# Substitutions in a nanobody against a cyclic nucleotide-binding domain

The target was a cyclic nucleotide-binding domain from Eubacteriales.

Target sequence: MEAREFFSEVIGLTDIDLIDRVSGLSKIADFKKGERIVRQGEPQKHINFILEGVFRGYYVNVEGKEITDCLGFRRGEPAMACTRLDLASEINIESATDSRCLQLPIKEIIELNYTYPELQRAYNIMLIQGIERHDNIKKVMQEFDAMRRYQWFLEEYPGLIDIVSHKHIASFLGMMPESLSRLRRTLREGGALK

Starting nanobody, numbered sequentially along the chain: QVQLVESGGGLVQAGGSLRLSCTASGRASLIDLIAWFRQAPGKEREFLATVFLFRGRTYYMDSVKGRFTISRDKGKNTVYLQMDSLKPEDTAVYYCTAVLSFLKSENYWGQGTQVTVSS

Modelled complex:
């Protein structure tokens, strides 16, 4: 996919001069499975828009345990921490697969926001989408039991059950890996899952 | 803005084959992936397989890996599920779903197509 097509079709920009400017700043970046692209405690240098692959956001809590915060997989989704562009990240982001992204340098994007209102509007839309996603995850964790969380995961993250490790899925769903194993086995033996 | 129509279901003998179709219309160019699910009577909906449309990568649940195959026809905005070596346990309503790119974050479902495998 050419960068211009990505910014016009996937991001939805319409200002041709802006599309030219962001396309000229962009480059393709490939990452290996397990590669950490954002480090907890460090500023982000690039916005990585997913073209292909799955990314896992996680942090290490006060007890030293990894907590899976989010999973990103949709084309055009920014694999970035949801924070101000110039601040240190509160999470790590790693590639859960071999992956490909369209990269933008954050410093230059901050500069362009002064000139192009459409870029600021696109950024606001991305923030709102991120907030809505996290709100939905929060509601699922507060309102669903473990079985309903698992079924929700299968529907909202199609295919990721076979891509992301069992341990990380269990962490994302707020359950112990043994609990997830029991749910998968129960559904398989009851005929819903094998 | 996206509509999905499944077709190709029917009655088949155990060991037989069927090919299901999932045809997208409307703003189909925004679809990031197509996934297949099934739901047997009295059971919860079960994920089967996914195809990511950008590079064509596929993923299958172990229970259907080797028996089911996804393919696609870009010219017709159609994804196929070839189901071989069918078993009575495969009897269900089969659904496709479309996940759009991030800023168009809507999931769309078809109406479903019945597959019945007689023993």
């Amino acid at each position: 996919m050419e960068a211009r097509e990505f910014f016009s079709e996937v991001i939805g920009l319409t200002d041709i001069d802006l599309i030219d400017r962001v396309s000229g700043l962009s480059k393709i970046a490939d990452f290996k499975k397990g590669e950490r692209i954002v480090r907890q405690g460090e500023p982000q240098k690039h916005i990585n828009f997913i073209l292909e692959g799955v990314f896992r956001g996680y942090y290490v809590n006060v007890e030293g345990k990894e907590i899976t915060d989010c999973l990103g997989f949709r084309r055009g989704e920014p694999a970035m921490a949801c924070t101000r562009l110039d601040l240190a990240s509160e999470i790590n982001i790693e590639s859960a697969t071999d992956s490909r992204c369209l990269q933008l340098p954050i410093k230059e994007i901050i500069e362009l926001n002064y000139t192009y209102p459409e870029l600021q509007r696109a950024y606001n839309i991305m923030l709102i989408q991120g907030i809505e996603r996290h709100d939905n995850i929060k509601k699922v964790m507060q309102e669903f039991d473990a079985m309903r969380r698992y079924q929700w995961f299968l529907e909202e993250y199609p295919g990721l059950i076979d891509i992301v490790s069992h341990k990380h899925i269990a962490s994302f769903l707020g359950m112990m890996p043994e609990s997830l194993s029991r749910l998968r086995r129960t559904l398989r033996e009851g005929g819903a899952l094998k | 803005q996206v509509q999905l129509v499944e077709s190709g279901g029917g009655l088949v003998q155990a060991g037989g084959s069927l090919r299901l179709s999932c045809t997208a219309s409307g703003r189909a160019s925004l679809i990031d992936l197509i996934a297949w699910f099934r739901q047997a009577p009295g059971k919860e909906r079960e994920f089967l397989a996914t195809v990511f449309l950008f590079r064509g990568r596929t993923y299958y649940m172990d229970s259907v890996k080797g028996r089911f195959t996804i393919s696609r026809d870009k010219g017709k905005n159609t994804v196929y599920l070839q189901m071989d070596s069918l078993k009575p346990e495969d009897t269900a309503v089969y659904y496709c779903t479309a996940v759009l790119s991030f800023l168009k974050s809507e999931n769309y479902w078809g109406q479903g197509t019945q597959v019945t495998v007689s023993s």

All structures and binding outcomes here were predicted by computation, and none was measured.

## 1. S105R/N107S

S105R/N107S, in CDR3, was computed to be unfavorable and was set aside. N107 had hydrogen-bonded to target R74, while S105 grazed target R74 and Q129. The candidate could not be placed reliably, so its contacts were unknown. Losing that bond or putting an arginine near target R74 may have hurt.

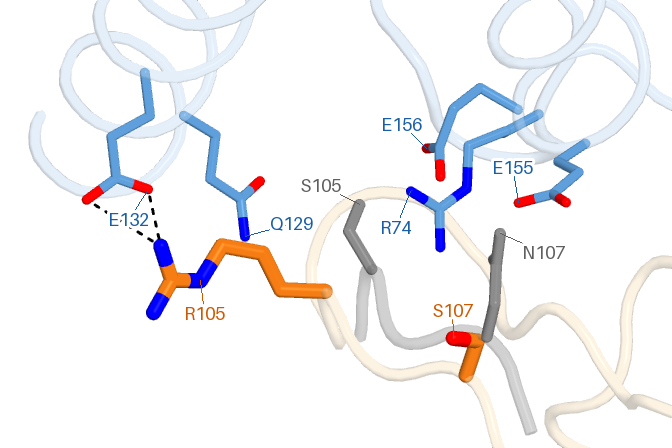
S105R/N107S near target R74 and Q129, with old side chains gray, new ones orange and target residues blue. These views use one predicted model apiece and draw its polar contacts as dashes; the text follows the consensus of the predictions, so the two can differ.

## 2. L53M/R55G

L53M/R55G, in CDR2, was expected to give a stronger binder and became the best design so far. Neither leucine nor methionine at 53 touched the target consistently. R55 had formed a salt bridge with target E52 but also lay near the positively charged target R100. Glycine gave up the bridge, and binder R57 lost its own bridge to E52. Relief of repulsion may have outweighed these losses, although neither substitution was tested alone.

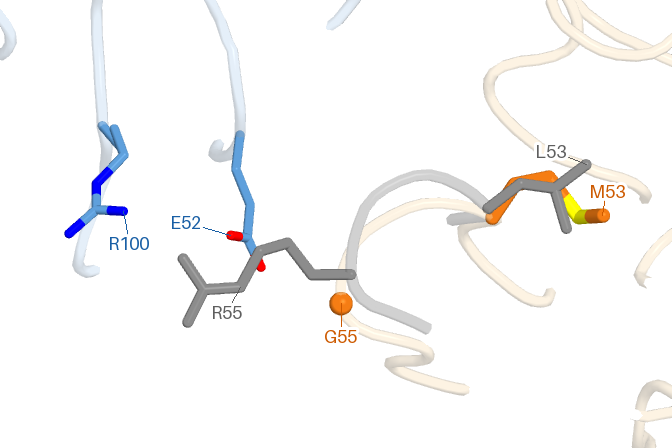
L53M/R55G with target E52 and R100.

## 3. L100Y/S105T

The CDR3 pair L100Y/S105T was expected to make a weaker binder and was dropped. Y100 made a backbone hydrogen bond to target R74, which leucine had only brushed. However, T105 merely rested against target Q129 where serine had hydrogen-bonded, and binder L103 lost contact with target M126. The bulkier residues may have unsettled the loop.

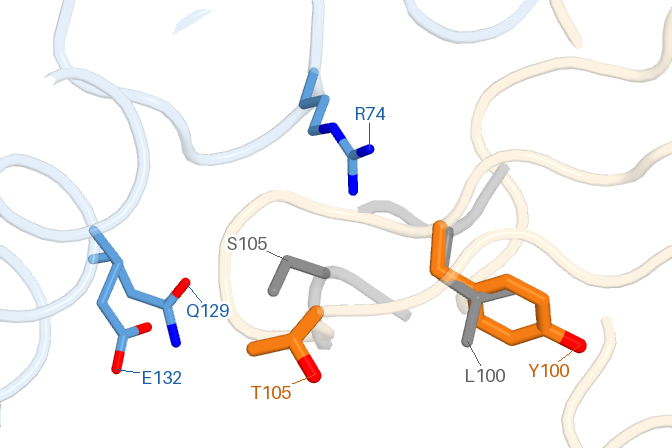
L100Y/S105T with target R74, Q129 and E132.

## 4. Y59F

Y59F, in CDR2, was computed to be unfavorable and was not kept. Tyrosine had lain against target D162 and I163, whereas phenylalanine retained only I163. Framework K43 also lost a hydrogen bond to the backbone of target G190. Since only a hydroxyl was removed, this partly polar patch probably suited a ring with a polar tip.

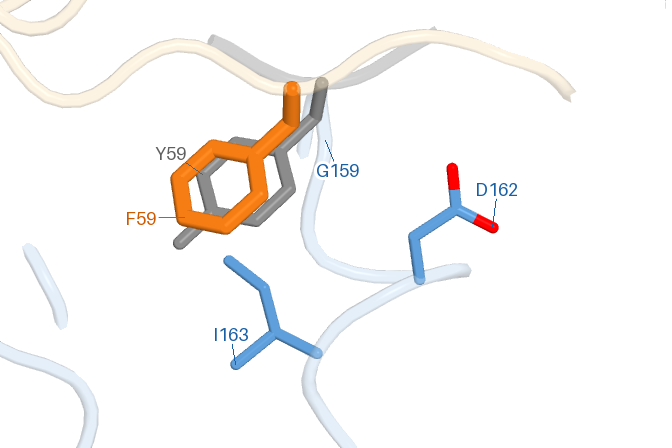
Y59F beside target G159, D162 and I163.

## 5. A35H

With A35H in CDR1, the candidate was expected to be a much stronger binder, and it became the best design so far. Alanine had sat against target P158, yet histidine only skimmed target E155 and P158.

The larger change was that the whole nanobody shifted. Binder D32 left target R75 for a salt bridge with target R74, and binder S29 also released R75. Binder F47 gained contact with target E155, and binder F52 with target F73. Histidine therefore seemed to help by favoring a different seating, more than through contacts of its own.

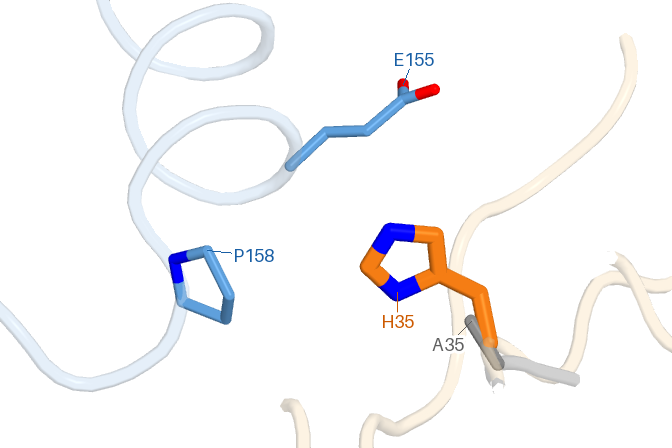
A35H near target E155 and P158, with the old binder laid onto the new pose.

## 6. F54D

F54D, in CDR2, was computed to be roughly neutral, so F54 stayed. Its ring had leaned on target R75, while aspartate made only glancing contact with target L51 and R75. Framework D62 gained contact with target R188. The ring apparently contributed little that could not be made up elsewhere.

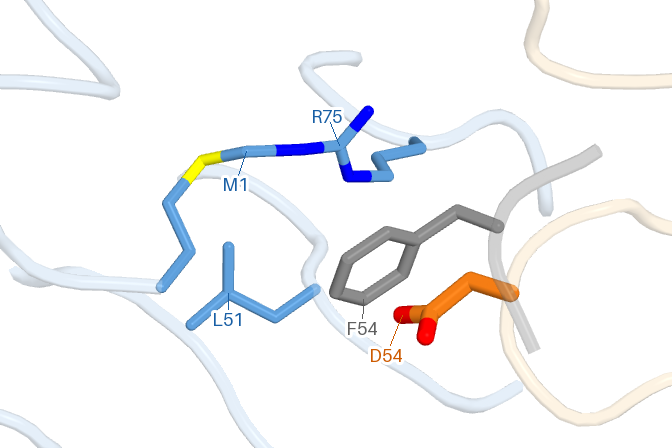
F54D with target M1, L51 and R75.

## 7. F52L/S101N

Expected binding was about the same with F52L/S101N, and the pair was not adopted. In CDR2, leucine lost most of the ring's contact with target F73 and P158. In CDR3, N101 hydrogen-bonded to the backbone of target V10, which serine had hardly reached. Binder R57 also gained a hydrogen bond to the backbone of target P158. Polar gains may have offset the poorer packing.

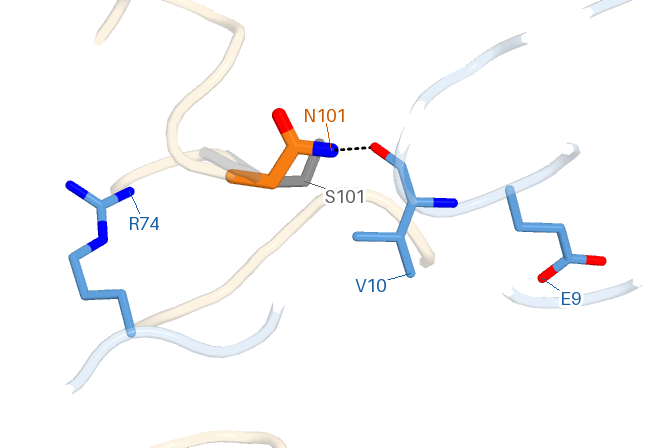
S101N near target E9, V10 and R74.

## 8. F102W/L103F

F102W/L103F, in CDR3, was computed to be favorable and became the best design so far. W102 kept the contacts of F102 with target E77, P78 and Q129 and added target R74 and M126. F103 kept those of leucine with target I11 and M126 and also reached target F49.

Both positions lost backbone hydrogen bonds to target Q129. The larger rings probably more than compensated by covering more of this partly hydrophobic surface, although their separate contributions were unknown.

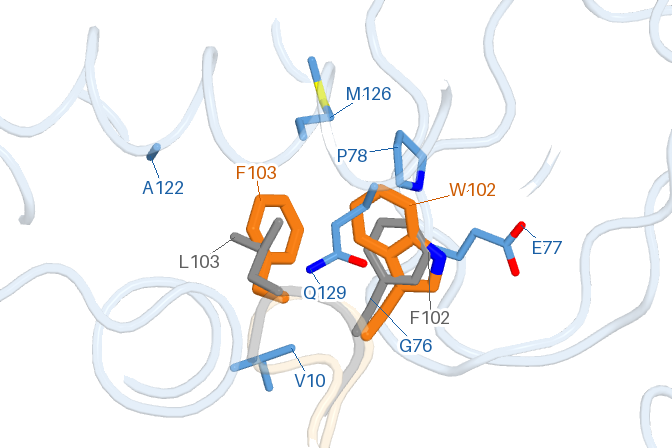
F102W/L103F among target residues including E77, P78, M126 and Q129.

## 9. D32S/F54D

D32S/F54D was expected to yield a much weaker binder and was discarded. In CDR1, serine replaced the salt bridge to target R74 with a hydrogen bond to the backbone of target R75, while D54 moved from R75 to target M1 and L51. The nanobody shifted, pulling framework F37 off target E155 and framework F47 off target L154 and E155. Because F54D alone had been neutral earlier, D32S was the likelier cause.

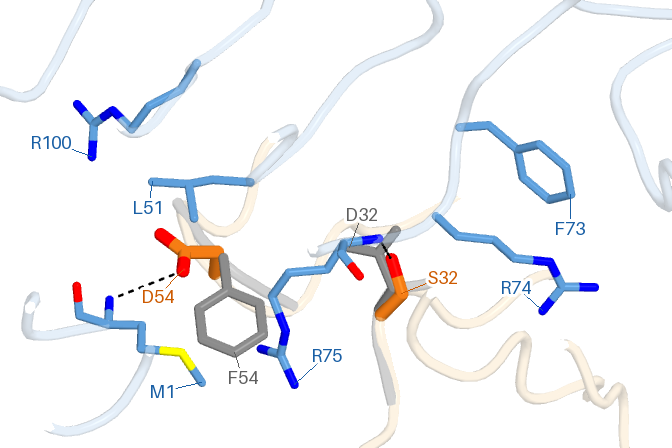
D32S/F54D near target M1, L51, R74 and R75, with the old binder laid onto the new pose.

## 10. F54D/R57S

The CDR2 pair F54D/R57S was computed to be unfavorable and was left behind. Aspartate lay against target R75 as phenylalanine had, and neither residue at 57 made a lasting contact with the target. The contacts did not explain the decline.

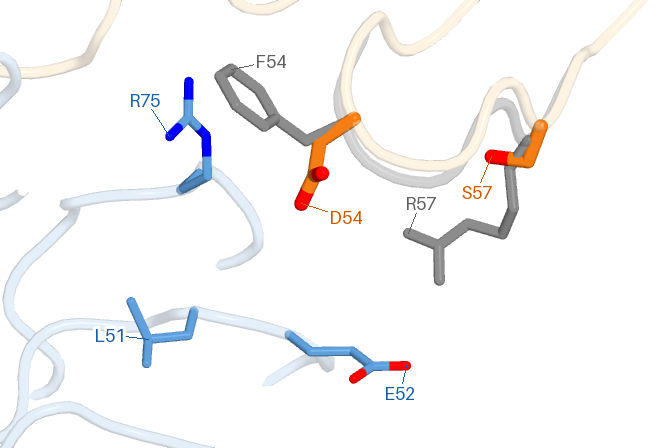
F54D/R57S with target L51, E52 and R75.

## 11. D32S/S105G

D32S/S105G was computed to be strongly unfavorable and was not carried forward. S32 again traded the salt bridge with target R74 for the backbone of target R75, and G105 lost the hydrogen bond to target Q129. The nanobody moved, and the same framework contacts with target L154 and E155 disappeared. Repeating the pattern with a different partner substitution suggested that D32 helped hold the pose.

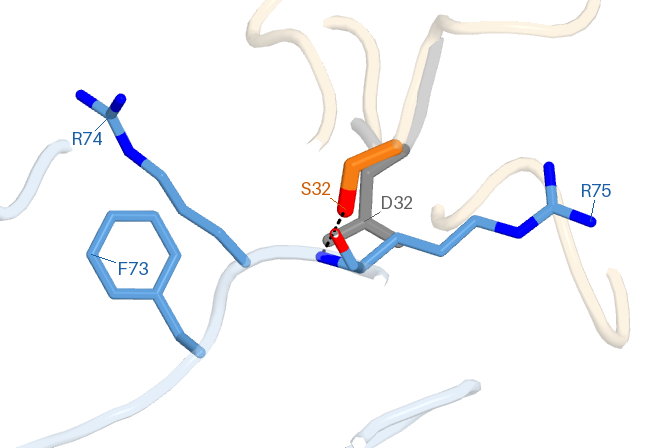
D32S near target F73, R74 and R75, with the old binder laid onto the new pose.

## 12. F52Y/R57N

F52Y/R57N, in CDR2, was expected to bind about as well as the best design so far, which was retained. Tyrosine preserved the ring's contacts with target F73 and P158 and added a hydrogen bond to the P158 backbone. Position 57 stayed without a persistent contact. The new bond brought no net gain, perhaps because a hydroxyl must give up water to form it.

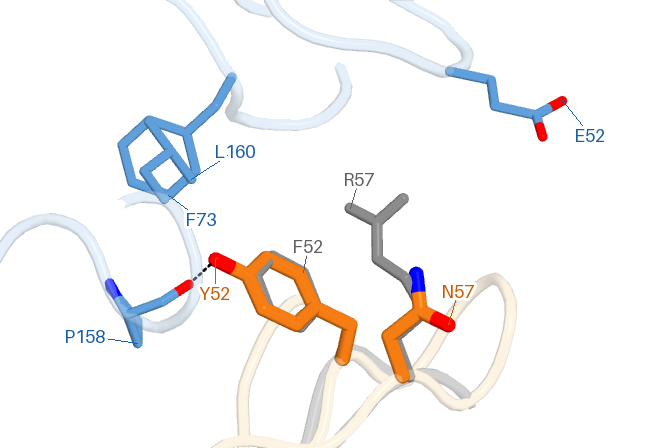
F52Y/R57N with target E52, F73 and P158.

## 13. D32S/L100G

A much weaker binder was expected from D32S/L100G, and it was set aside. G100 kept the hydrogen bond to target R74, which used the binder's backbone and needed no side chain. S32 lost the salt bridge to R74, and the nanobody again shifted its framework away from target L154 and E155. This implicated D32S further, although glycine may also have loosened CDR3.

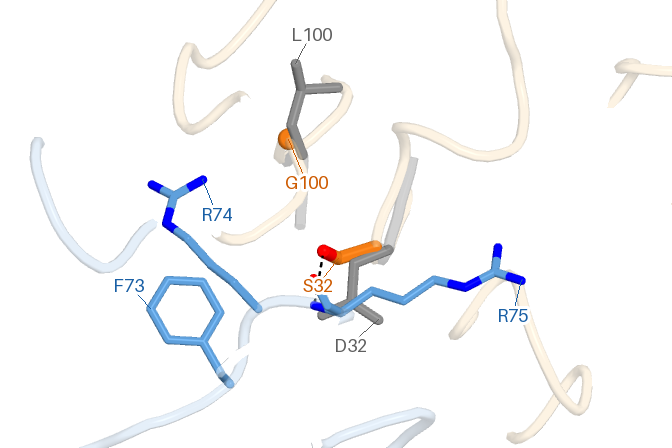
D32S/L100G near target F73, R74 and R75, with the old binder laid onto the new pose.

## 14. D32S/H35A

D32S/H35A, both in CDR1, was computed to be highly unfavorable and was dropped. The restored alanine settled against target P158, which histidine had only skimmed, and S32 bonded to the backbone of target R75 without bridging to target R74. The pose shifted, and framework F47 left target L154 and E155 for P158. Returning to the smaller residue at 35 thus did not rescue a design lacking D32.

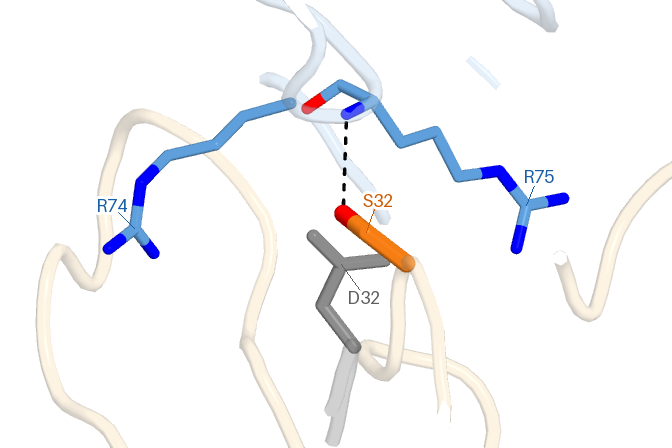
D32S with target R74 and R75.

## 15. F54D

Tried alone in the design carrying W102 and F103, F54D was computed to make little difference and was not kept. Aspartate retained the contact with target R75 and added a salt bridge, while binder S105 lost its hydrogen bond to target Q129. These changes may have cancelled. The result also pointed to R57S, at least alongside D54, as the source of the decline in candidate 10.

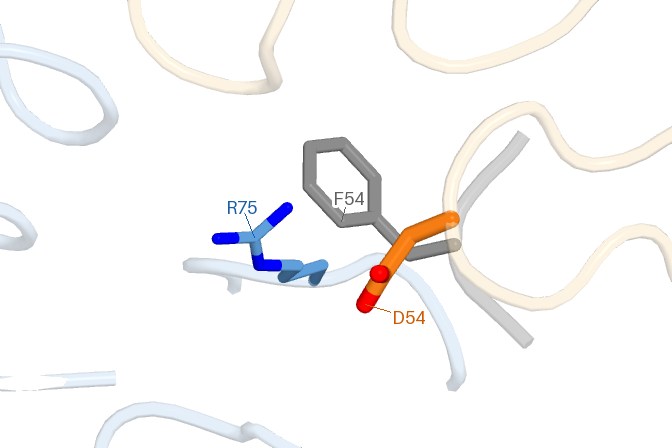
F54D beside target R75.

## The final design and what the target favored

The best design overall was candidate 8, carrying A35H/L53M/R55G/F102W/L103F. It had a confidently predicted interface and was expected to be a much stronger binder than the starting nanobody.

Final sequence: QVQLVESGGGLVQAGGSLRLSCTASGRASLIDLIHWFRQAPGKEREFLATVFMFGGRTYYMDSVKGRFTISRDKGKNTVYLQMDSLKPEDTAVYYCTAVLSWFKSENYWGQGTQVTVSS

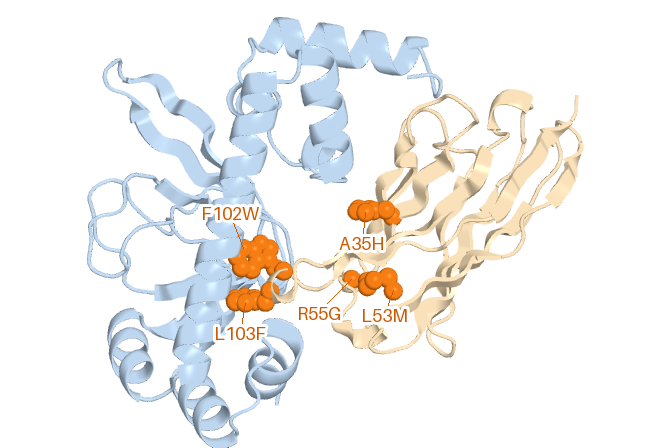
The final complex, with the target pale blue, the binder pale orange and side chains that differ from the start as orange spheres.

The predictions favored histidine at binder position 35 and aspartate at 32. In the associated pose, D32 bridged to target R74, framework F37 and F47 covered the target helix bearing L154 and E155, and framework D62 paired with target R188.

In CDR3, they favored large aromatics together at 102 and 103, against target I11, F49, P78 and M126. In CDR2, they favored tyrosine at 59 and the M53/G55 pair, which removed a positive charge near target R100. Binder position 52 covered target F73 and P158 with either phenylalanine or tyrosine, and position 54 accepted phenylalanine or aspartate.

The clearest thing to avoid was D32S: it was never tested alone, but every candidate carrying it shifted and was predicted to bind much more weakly. Removing the Y59 hydroxyl was also disfavored, as were R57S alongside D54 and every pair that replaced S105. An added hydrogen bond or salt bridge did not by itself ensure better predicted binding.